The starting design is a nanobody against the large ribosomal subunit protein uL29 from a Chloroflexia bacterium, and it sits on a mostly helical surface. Every structure and outcome described here is a computed prediction, not a measurement. Numbering is sequential along each chain.

Target: MNATEIRALDDIQLEGQLTALHGEWRDLRFDEAVGKLTTTSRIREIRRSIARIHTIRTERTLDAALQAGEPIRQKRRERSAPSWKGKKR

Starting design: DVQLVESGGGLVQAGGSLRVSCAASGRTFSINAMGWFRQAPGKEREFVAAINLNVDRTYYADSVKGRFTISRDSAKNTVYLQMNSLKPEDTAVYYCAAKLSAVNLDYVSEKNYDYWGQGTQVTVSS

A model of the two together, with the target as the first chain:
Amino acid sequence: MNATEIRALDDIQLEGQLTALHGEWRDLRFDEAVGKLTTTSRIREIRRSIARIHTIRTERTLDAALQAGEPIRQKRRERSAPSWKGKKR
Amino acid sequence: DVQLVESGGGLVQAGGSLRVSCAASGRTFSINAMGWFRQAPGKEREFVAAINLNVDRTYYADSVKGRFTISRDSAKNTVYLQMNSLKPEDTAVYYCAAKLSAVNLDYVSEKNYDYWGQGTQVTVSS
Repeated sequence: MNATEIRALDDIQLEGQLTALHGEWRDLRFDEAVGKLTTTSRIREIRRSIARIHTIRTERTLDAALQAGEPIRQKRRERSAPSWKGKKR
Repeated sequence: DVQLVESGGGLVQAGGSLRVSCAASGRTFSINAMGWFRQAPGKEREFVAAINLNVDRTYYADSVKGRFTISRDSAKNTVYLQMNSLKPEDTAVYYCAAKLSAVNLDYVSEKNYDYWGQGTQVTVSS
């Protein structure tokens, strides 16, 4: 998938497409494990497409924050109080 | 090893409506998109409509946009093509096709479809 194709999808559609790409990758790896030949170029294209989707989703998150006037950084997590309590068994 | 069976073709008057269906069986979980193509006598097969089954996005040839609607059932095993305002130029054999690749988003090129049905005849009389 190229960047133009990915940018044509909204965030919900990108999640659906990402799930489909992971499913296709899993099926191809299963076929390979049972001795069926799969093209390495198809697996490589799936990996590249997943990476491009994540890049574009990050861009959309930053753009949405800028439009809303929100800082790019999230609110700080609660200060370290949970960390000393988190060592409890 | 997907099997596709079209149904619902027939004879209809110009201006009329017809709904064709495509039932998929076999390894249907591997299907990521389904499409409709048509071939009139003496012409090359051409794209009509497609649906991406993962994101419910639809695609139409300019010649059918606004008149034809592609849809699917909730189980993703059957797709429909609702054809309204039919014209004599819509007369063709209509083929259903299944696309296994999720990574390829070119729905128009027939070379990207892995499985094909036998076709159903649609005839629009003037």

In CDR2, N52 hydrogen-bonds to target Q17, N54 and V55 lie against the same helix, and R57 reaches target A8 and L9. In CDR3, the A102 backbone bonds to target Q17 and E24, while V103 and L105 supply nonpolar packing. R27 in CDR1 lies near the like charge of target K36.

The first step changes N to Y at position 32, N to A at position 54 and K to D at position 99. N32 grazes target A20, N54 rests on it, and K99 has no stable contact. The modelled interface deteriorates. No reliable pose emerges, and the three effects cannot be separated.

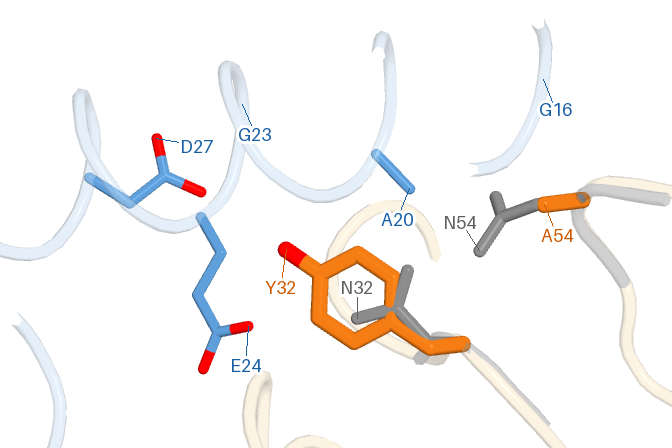
Substitutions at 32 and 54 overlaid on the starting pose near target A20 and E24, with old side chains gray, new ones orange and target residues blue. Here and below, any dashes link polar atoms that lie close in one sampled model; some don't hold up in repeat predictions, and the text doesn't count them.

Next comes V to W at position 103, where valine packs against target L21, E45 and I46. This is predicted to be neutral, so valine stays. Tryptophan keeps E45 and I46, drops L21 and forms a backbone hydrogen bond with target M1. The site apparently accepts bulk without rewarding it.

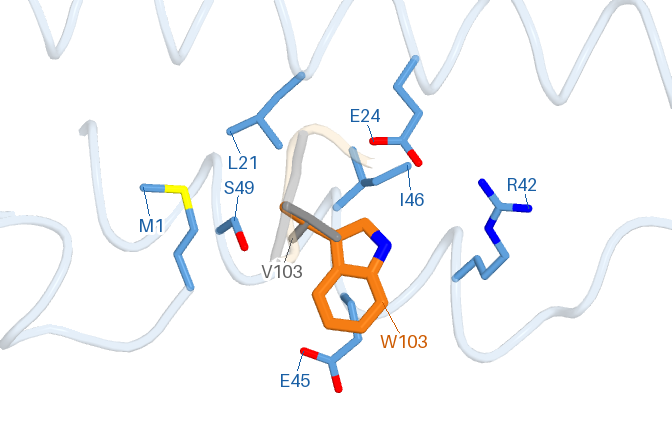
V to W at position 103, among target M1, L21, E45 and I46.

The following step combines V to Y at position 55, A to L at position 102 and L to Y at position 105. V55 touches target Q13, G16 and Q17; A102 sits on target A20; L105 covers target M1 and E5. The combination is expected to reduce affinity. Its placement is uncertain, and enlarging three contacting residues may crowd the interface.

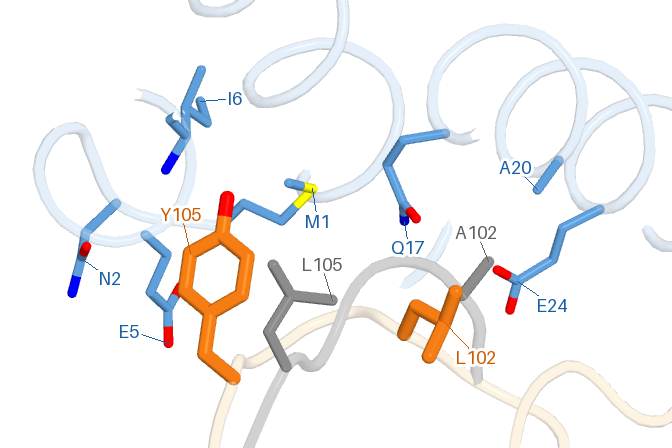
Substitutions at 102 and 105 overlaid on the starting pose, near target M1, E5, Q17 and A20.

L to Y at position 100 replaces a CDR3 residue that only brushes target E24. The modelled interaction gets weaker. With no dependable pose, a poor fit for the ring is only a guess.

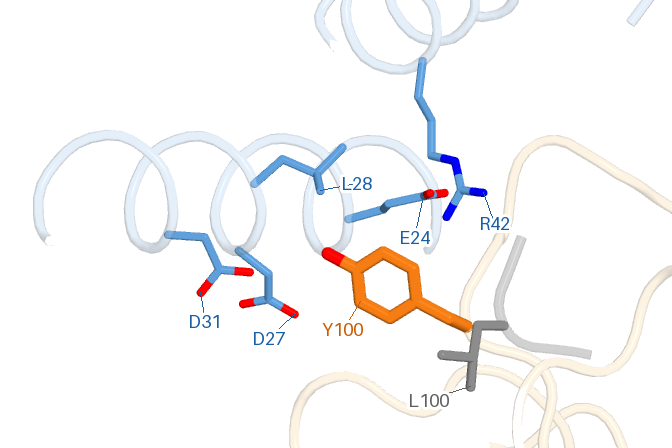
L to Y at position 100, near target E24, D27 and R42.

Another step brings N to Y at position 32, N to Y at position 54 and L to T at position 100. The asparagines lie by target A20 and the leucine by target E24. The modelled interface improves, and this becomes the working design. Y32 hydrogen-bonds to target Q17 and packs on Q17 and A20, Y54 covers target G16, T19 and A20, and T100 bonds to target R42. Binder R27 also gains a salt bridge with target D31. Small glycine and alanine residues leave a helix face open, which probably suits flat rings, though the credit belongs to the trio.

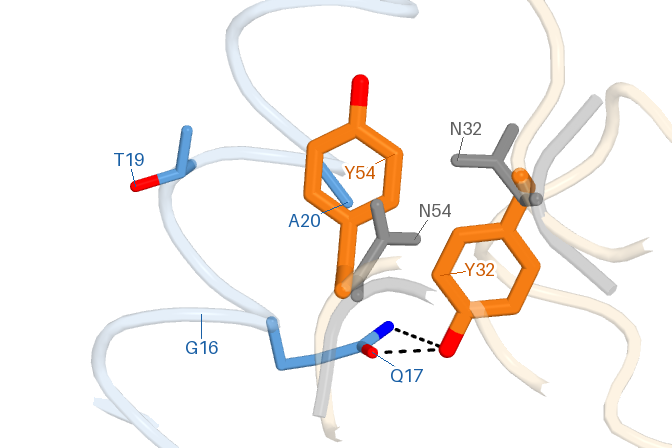
N to Y at positions 32 and 54, against target G16, Q17, T19 and A20.

N to D at position 104 puts a negative charge on a residue with no lasting target contact. The substitution is predicted to be deleterious. Aspartate makes no contact either, but Y32 loses its packing on target Q17 and R57 its bond to target A8, suggesting an indirect effect.

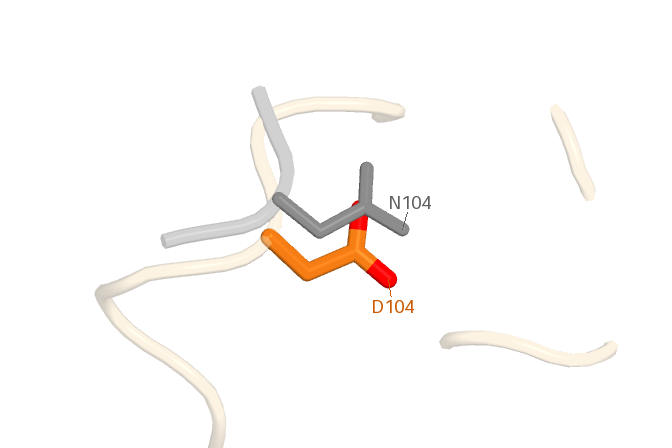
N to D at position 104, with no target residue close enough to draw.

E to P at position 110 also alters a CDR3 residue without a steady partner. It is expected to enhance affinity and joins the working design. Proline stays clear of the target, while V55 shifts from target Q17 to I12 and R57 trades target A8 for a salt bridge with D10. Proline restricts the backbone and may steady the loop, although removing the charge could also matter.

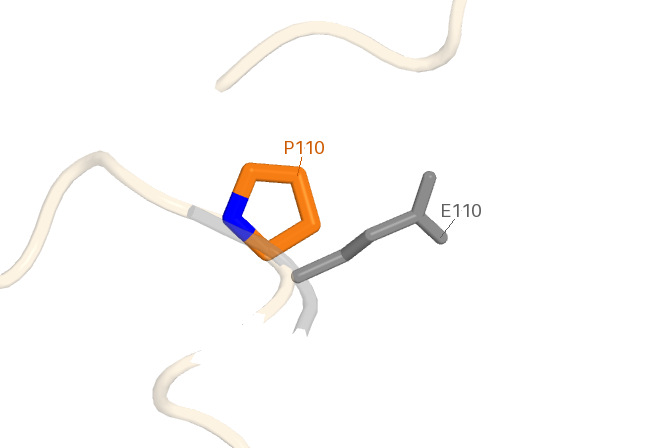
E to P at position 110, with no target residue in range.

Y to H at position 32 replaces the ring that bonds to target Q17 and packs on Q17 and A20. The modelled interaction gets much weaker. Histidine hardly reaches A20, and R57 loses its polar links to target D10 and Q13. Like the original asparagine, histidine seems too short to do tyrosine's job.

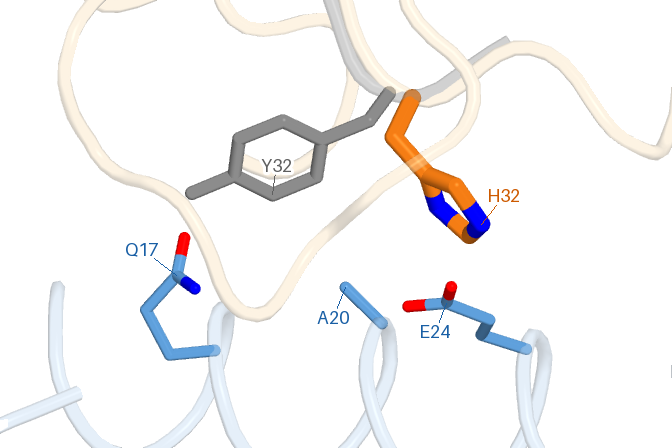
Y to H at position 32, beside target Q17, A20 and E24.

The next step joins N to D at position 104, D to N at position 106 and V to R at position 108, none of which holds a target contact. The modelled interface deteriorates. The new residues make no steady contacts, and R57 again lets go of target D10 and Q13. Position 104 may contribute, since that substitution was unfavorable alone.

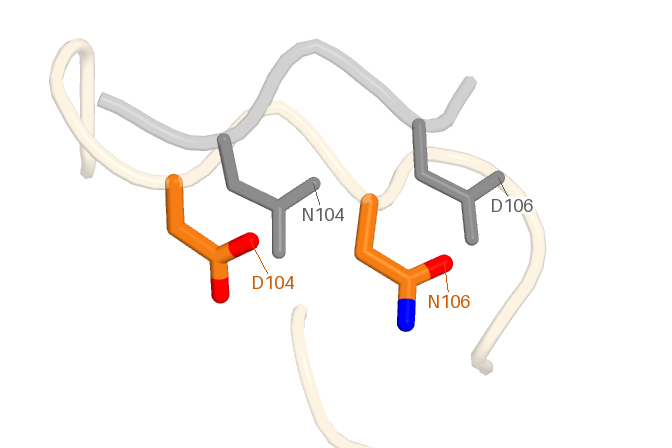
Substitutions at 104 and 106, with no target residue nearby.

R to Y at position 27 then accompanies V to I at position 103 and L to Y at position 105. R27 pairs with target D31, V103 packs on target E45 and I46, and L105 on target M1 and L9. A large loss of affinity is predicted. No trustworthy pose results; removing the salt bridge and disturbing the packing are both plausible causes.

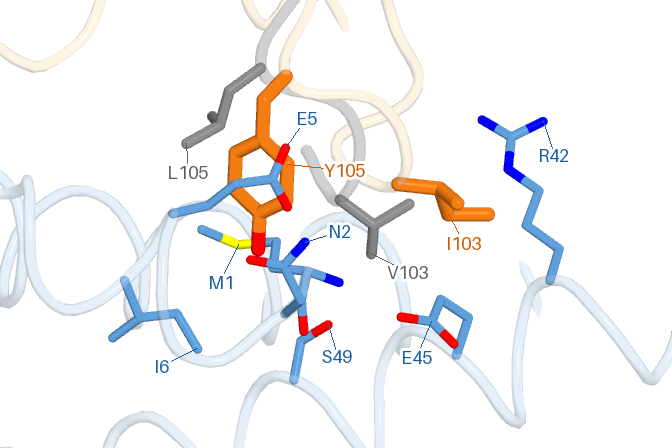
Substitutions at 103 and 105 overlaid on the working design's pose, near target M1, E5 and E45.

V to R at position 108 is now tried alone, at a site that does not engage the target. The prediction is deleterious. Arginine finds no partner, and V55 and R57 shift away from target I12 and D10. The contacts do not reveal why.

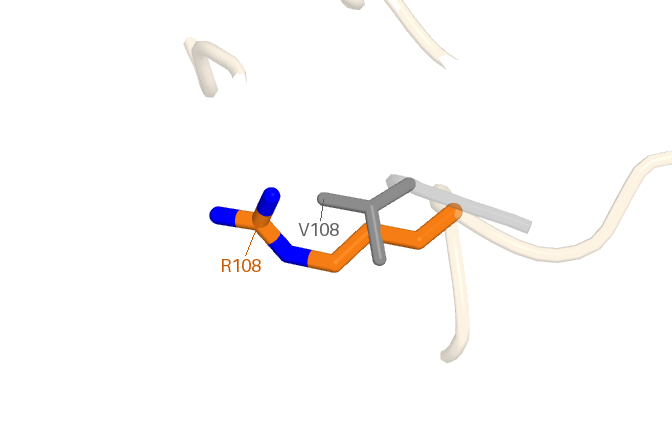
V to R at position 108, with no target residue within drawing distance.

S to R at position 109 puts the same side chain on the neighboring residue, also without a steady contact. The modelled interaction is essentially unchanged, and serine is kept. Arginine gains no contact, so the position may simply face solvent.

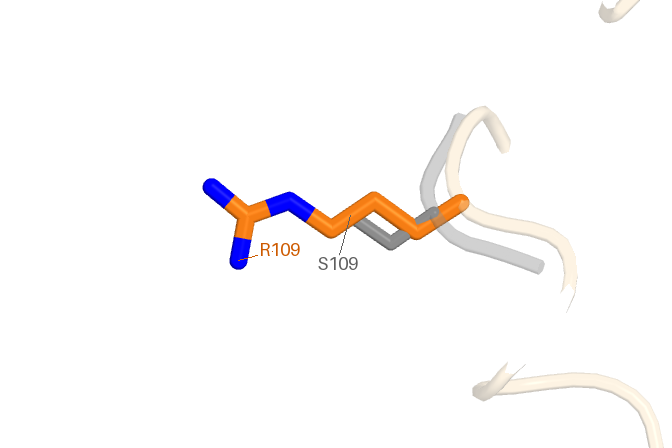
S to R at position 109, shown without nearby target residues.

N to D at position 112 changes another CDR3 residue that has no stable partner. This is expected to reduce affinity. Aspartate remains unengaged; R27 gains a salt bridge with target D27, while R57 loses its bonds to target D10 and Q13. An extra salt bridge evidently does not guarantee a better prediction.

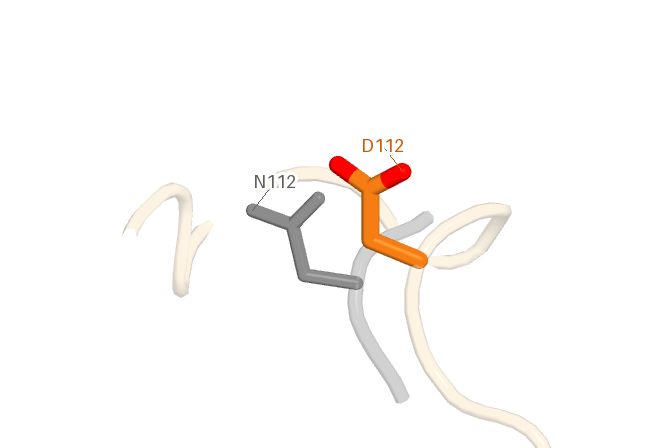
N to D at position 112, with no target residue close by.

L to N at position 105 makes the side chain resting on target M1 and L9 polar. The modelled interface deteriorates sharply, leaving no reliable pose. An amide is probably a poor match for these nonpolar neighbors.

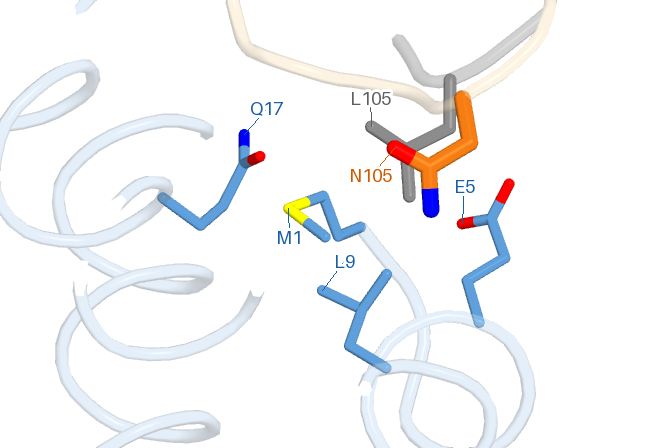
L to N at position 105 overlaid on the working design's pose, beside target M1, E5 and L9.

Y to V at position 107 shrinks a residue with no steady target contact. The substitution is predicted to be beneficial and is carried forward. Valine stays off the target, but V55 gains a backbone bond to target Q13 and packing on Q17, and R57 returns to target A8. The salt bridge to target D10 disappears, so it seems dispensable. The smaller residue may let the loops settle differently.

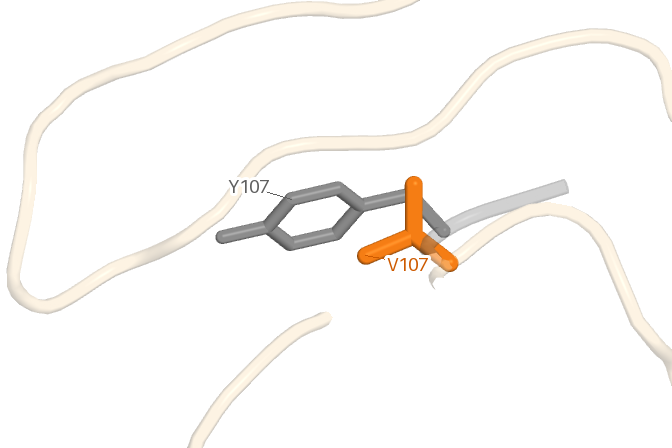
Y to V at position 107, with no target residue near enough to show.

F to M at position 29 replaces a CDR1 ring that lies against target D27. The modelled interaction gets weaker. Methionine holds no contact, and the backbone bonds from V55, V103 and L105 to target Q13, M1 and E5 vanish. The rigid ring may help seat the whole binder.

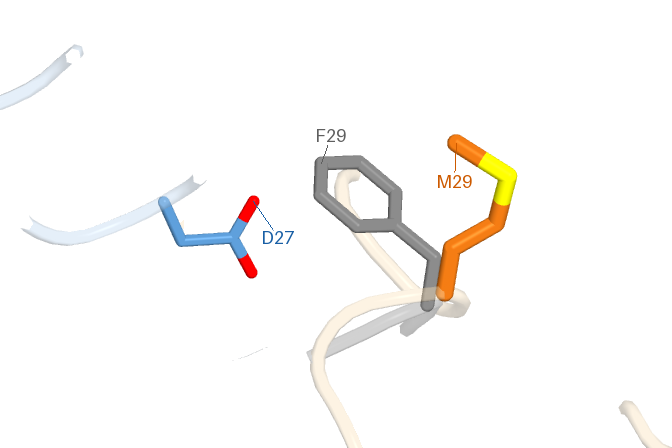
F to M at position 29, next to target D27.

A to L at position 102 enlarges a residue that packs on target A20 and L21 and bonds through its backbone to Q17 and E24. It is predicted to be strongly deleterious. The variant cannot be placed with confidence, probably because such a close backbone approach leaves no room for leucine.

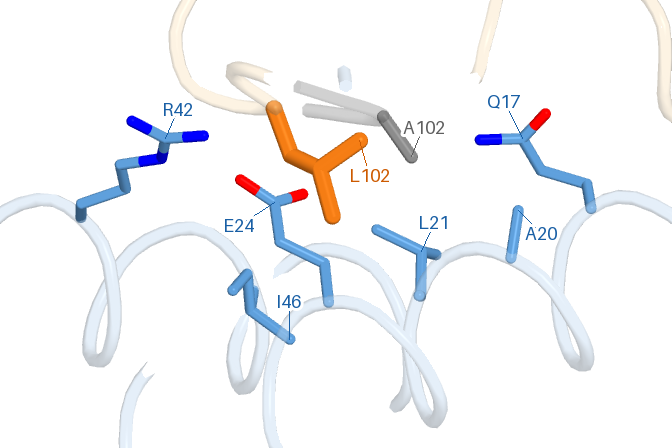
A to L at position 102 overlaid on the working design's pose, among target Q17, A20, L21 and E24.

R to Q at position 57 replaces the side chain that bonds to target Q13 and the backbone of A8. Affinity is expected to fall. Glutamine only skims target L9 and Q13, and V103 and L105 lose their backbone bonds. Arginine's reach and multiple hydrogen-bond donors likely secure this edge.

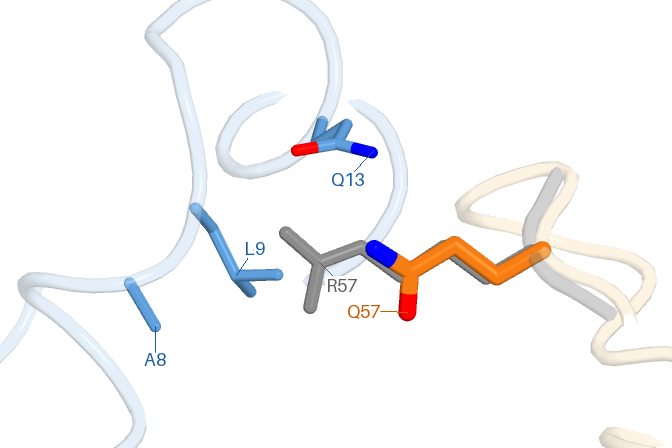
R to Q at position 57, near target A8, L9 and Q13.

The best design overall carries Y32, Y54, T100, V107 and P110. Its modelled interface is far better than the starting one, though predicted with only moderate confidence.

Final design: DVQLVESGGGLVQAGGSLRVSCAASGRTFSIYAMGWFRQAPGKEREFVAAINLYVDRTYYADSVKGRFTISRDSAKNTVYLQMNSLKPEDTAVYYCAAKTSAVNLDVVSPKNYDYWGQGTQVTVSS

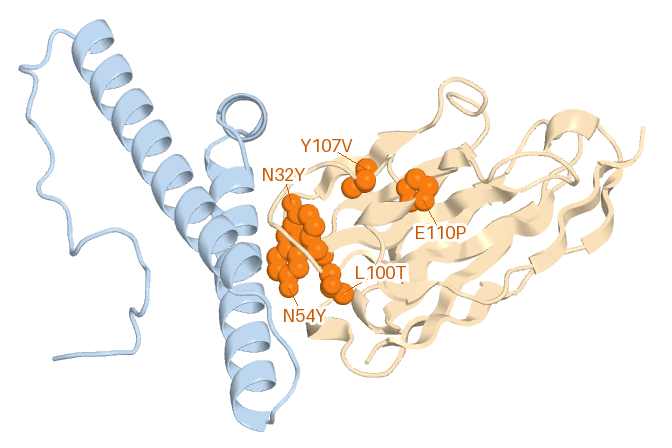
The final complex, with the target pale blue, the binder pale orange and side chains that differ from the start as orange spheres.

For this target, the predictions favor covering the helix face around target Q17 and A20 with tyrosine at binder position 32 and, on less direct evidence, at 54. They favor a small residue at 102, whose backbone can reach target Q17 and E24, and leucine at 105 against target M1 and L9. Position 103 accepts valine or tryptophan against target E45 and I46. Around this core, R57 bonds to target A8 and Q13, V55 packs on target Q13 and Q17, F29 rests on target D27, and R27 pairs with target D31. Away from the contacts, valine at 107 and proline at 110 are preferred. The predictions disfavor bulk at 102, tyrosine at 100, histidine at 32, asparagine at 105, aspartate at 104 or 112, and arginine at 108.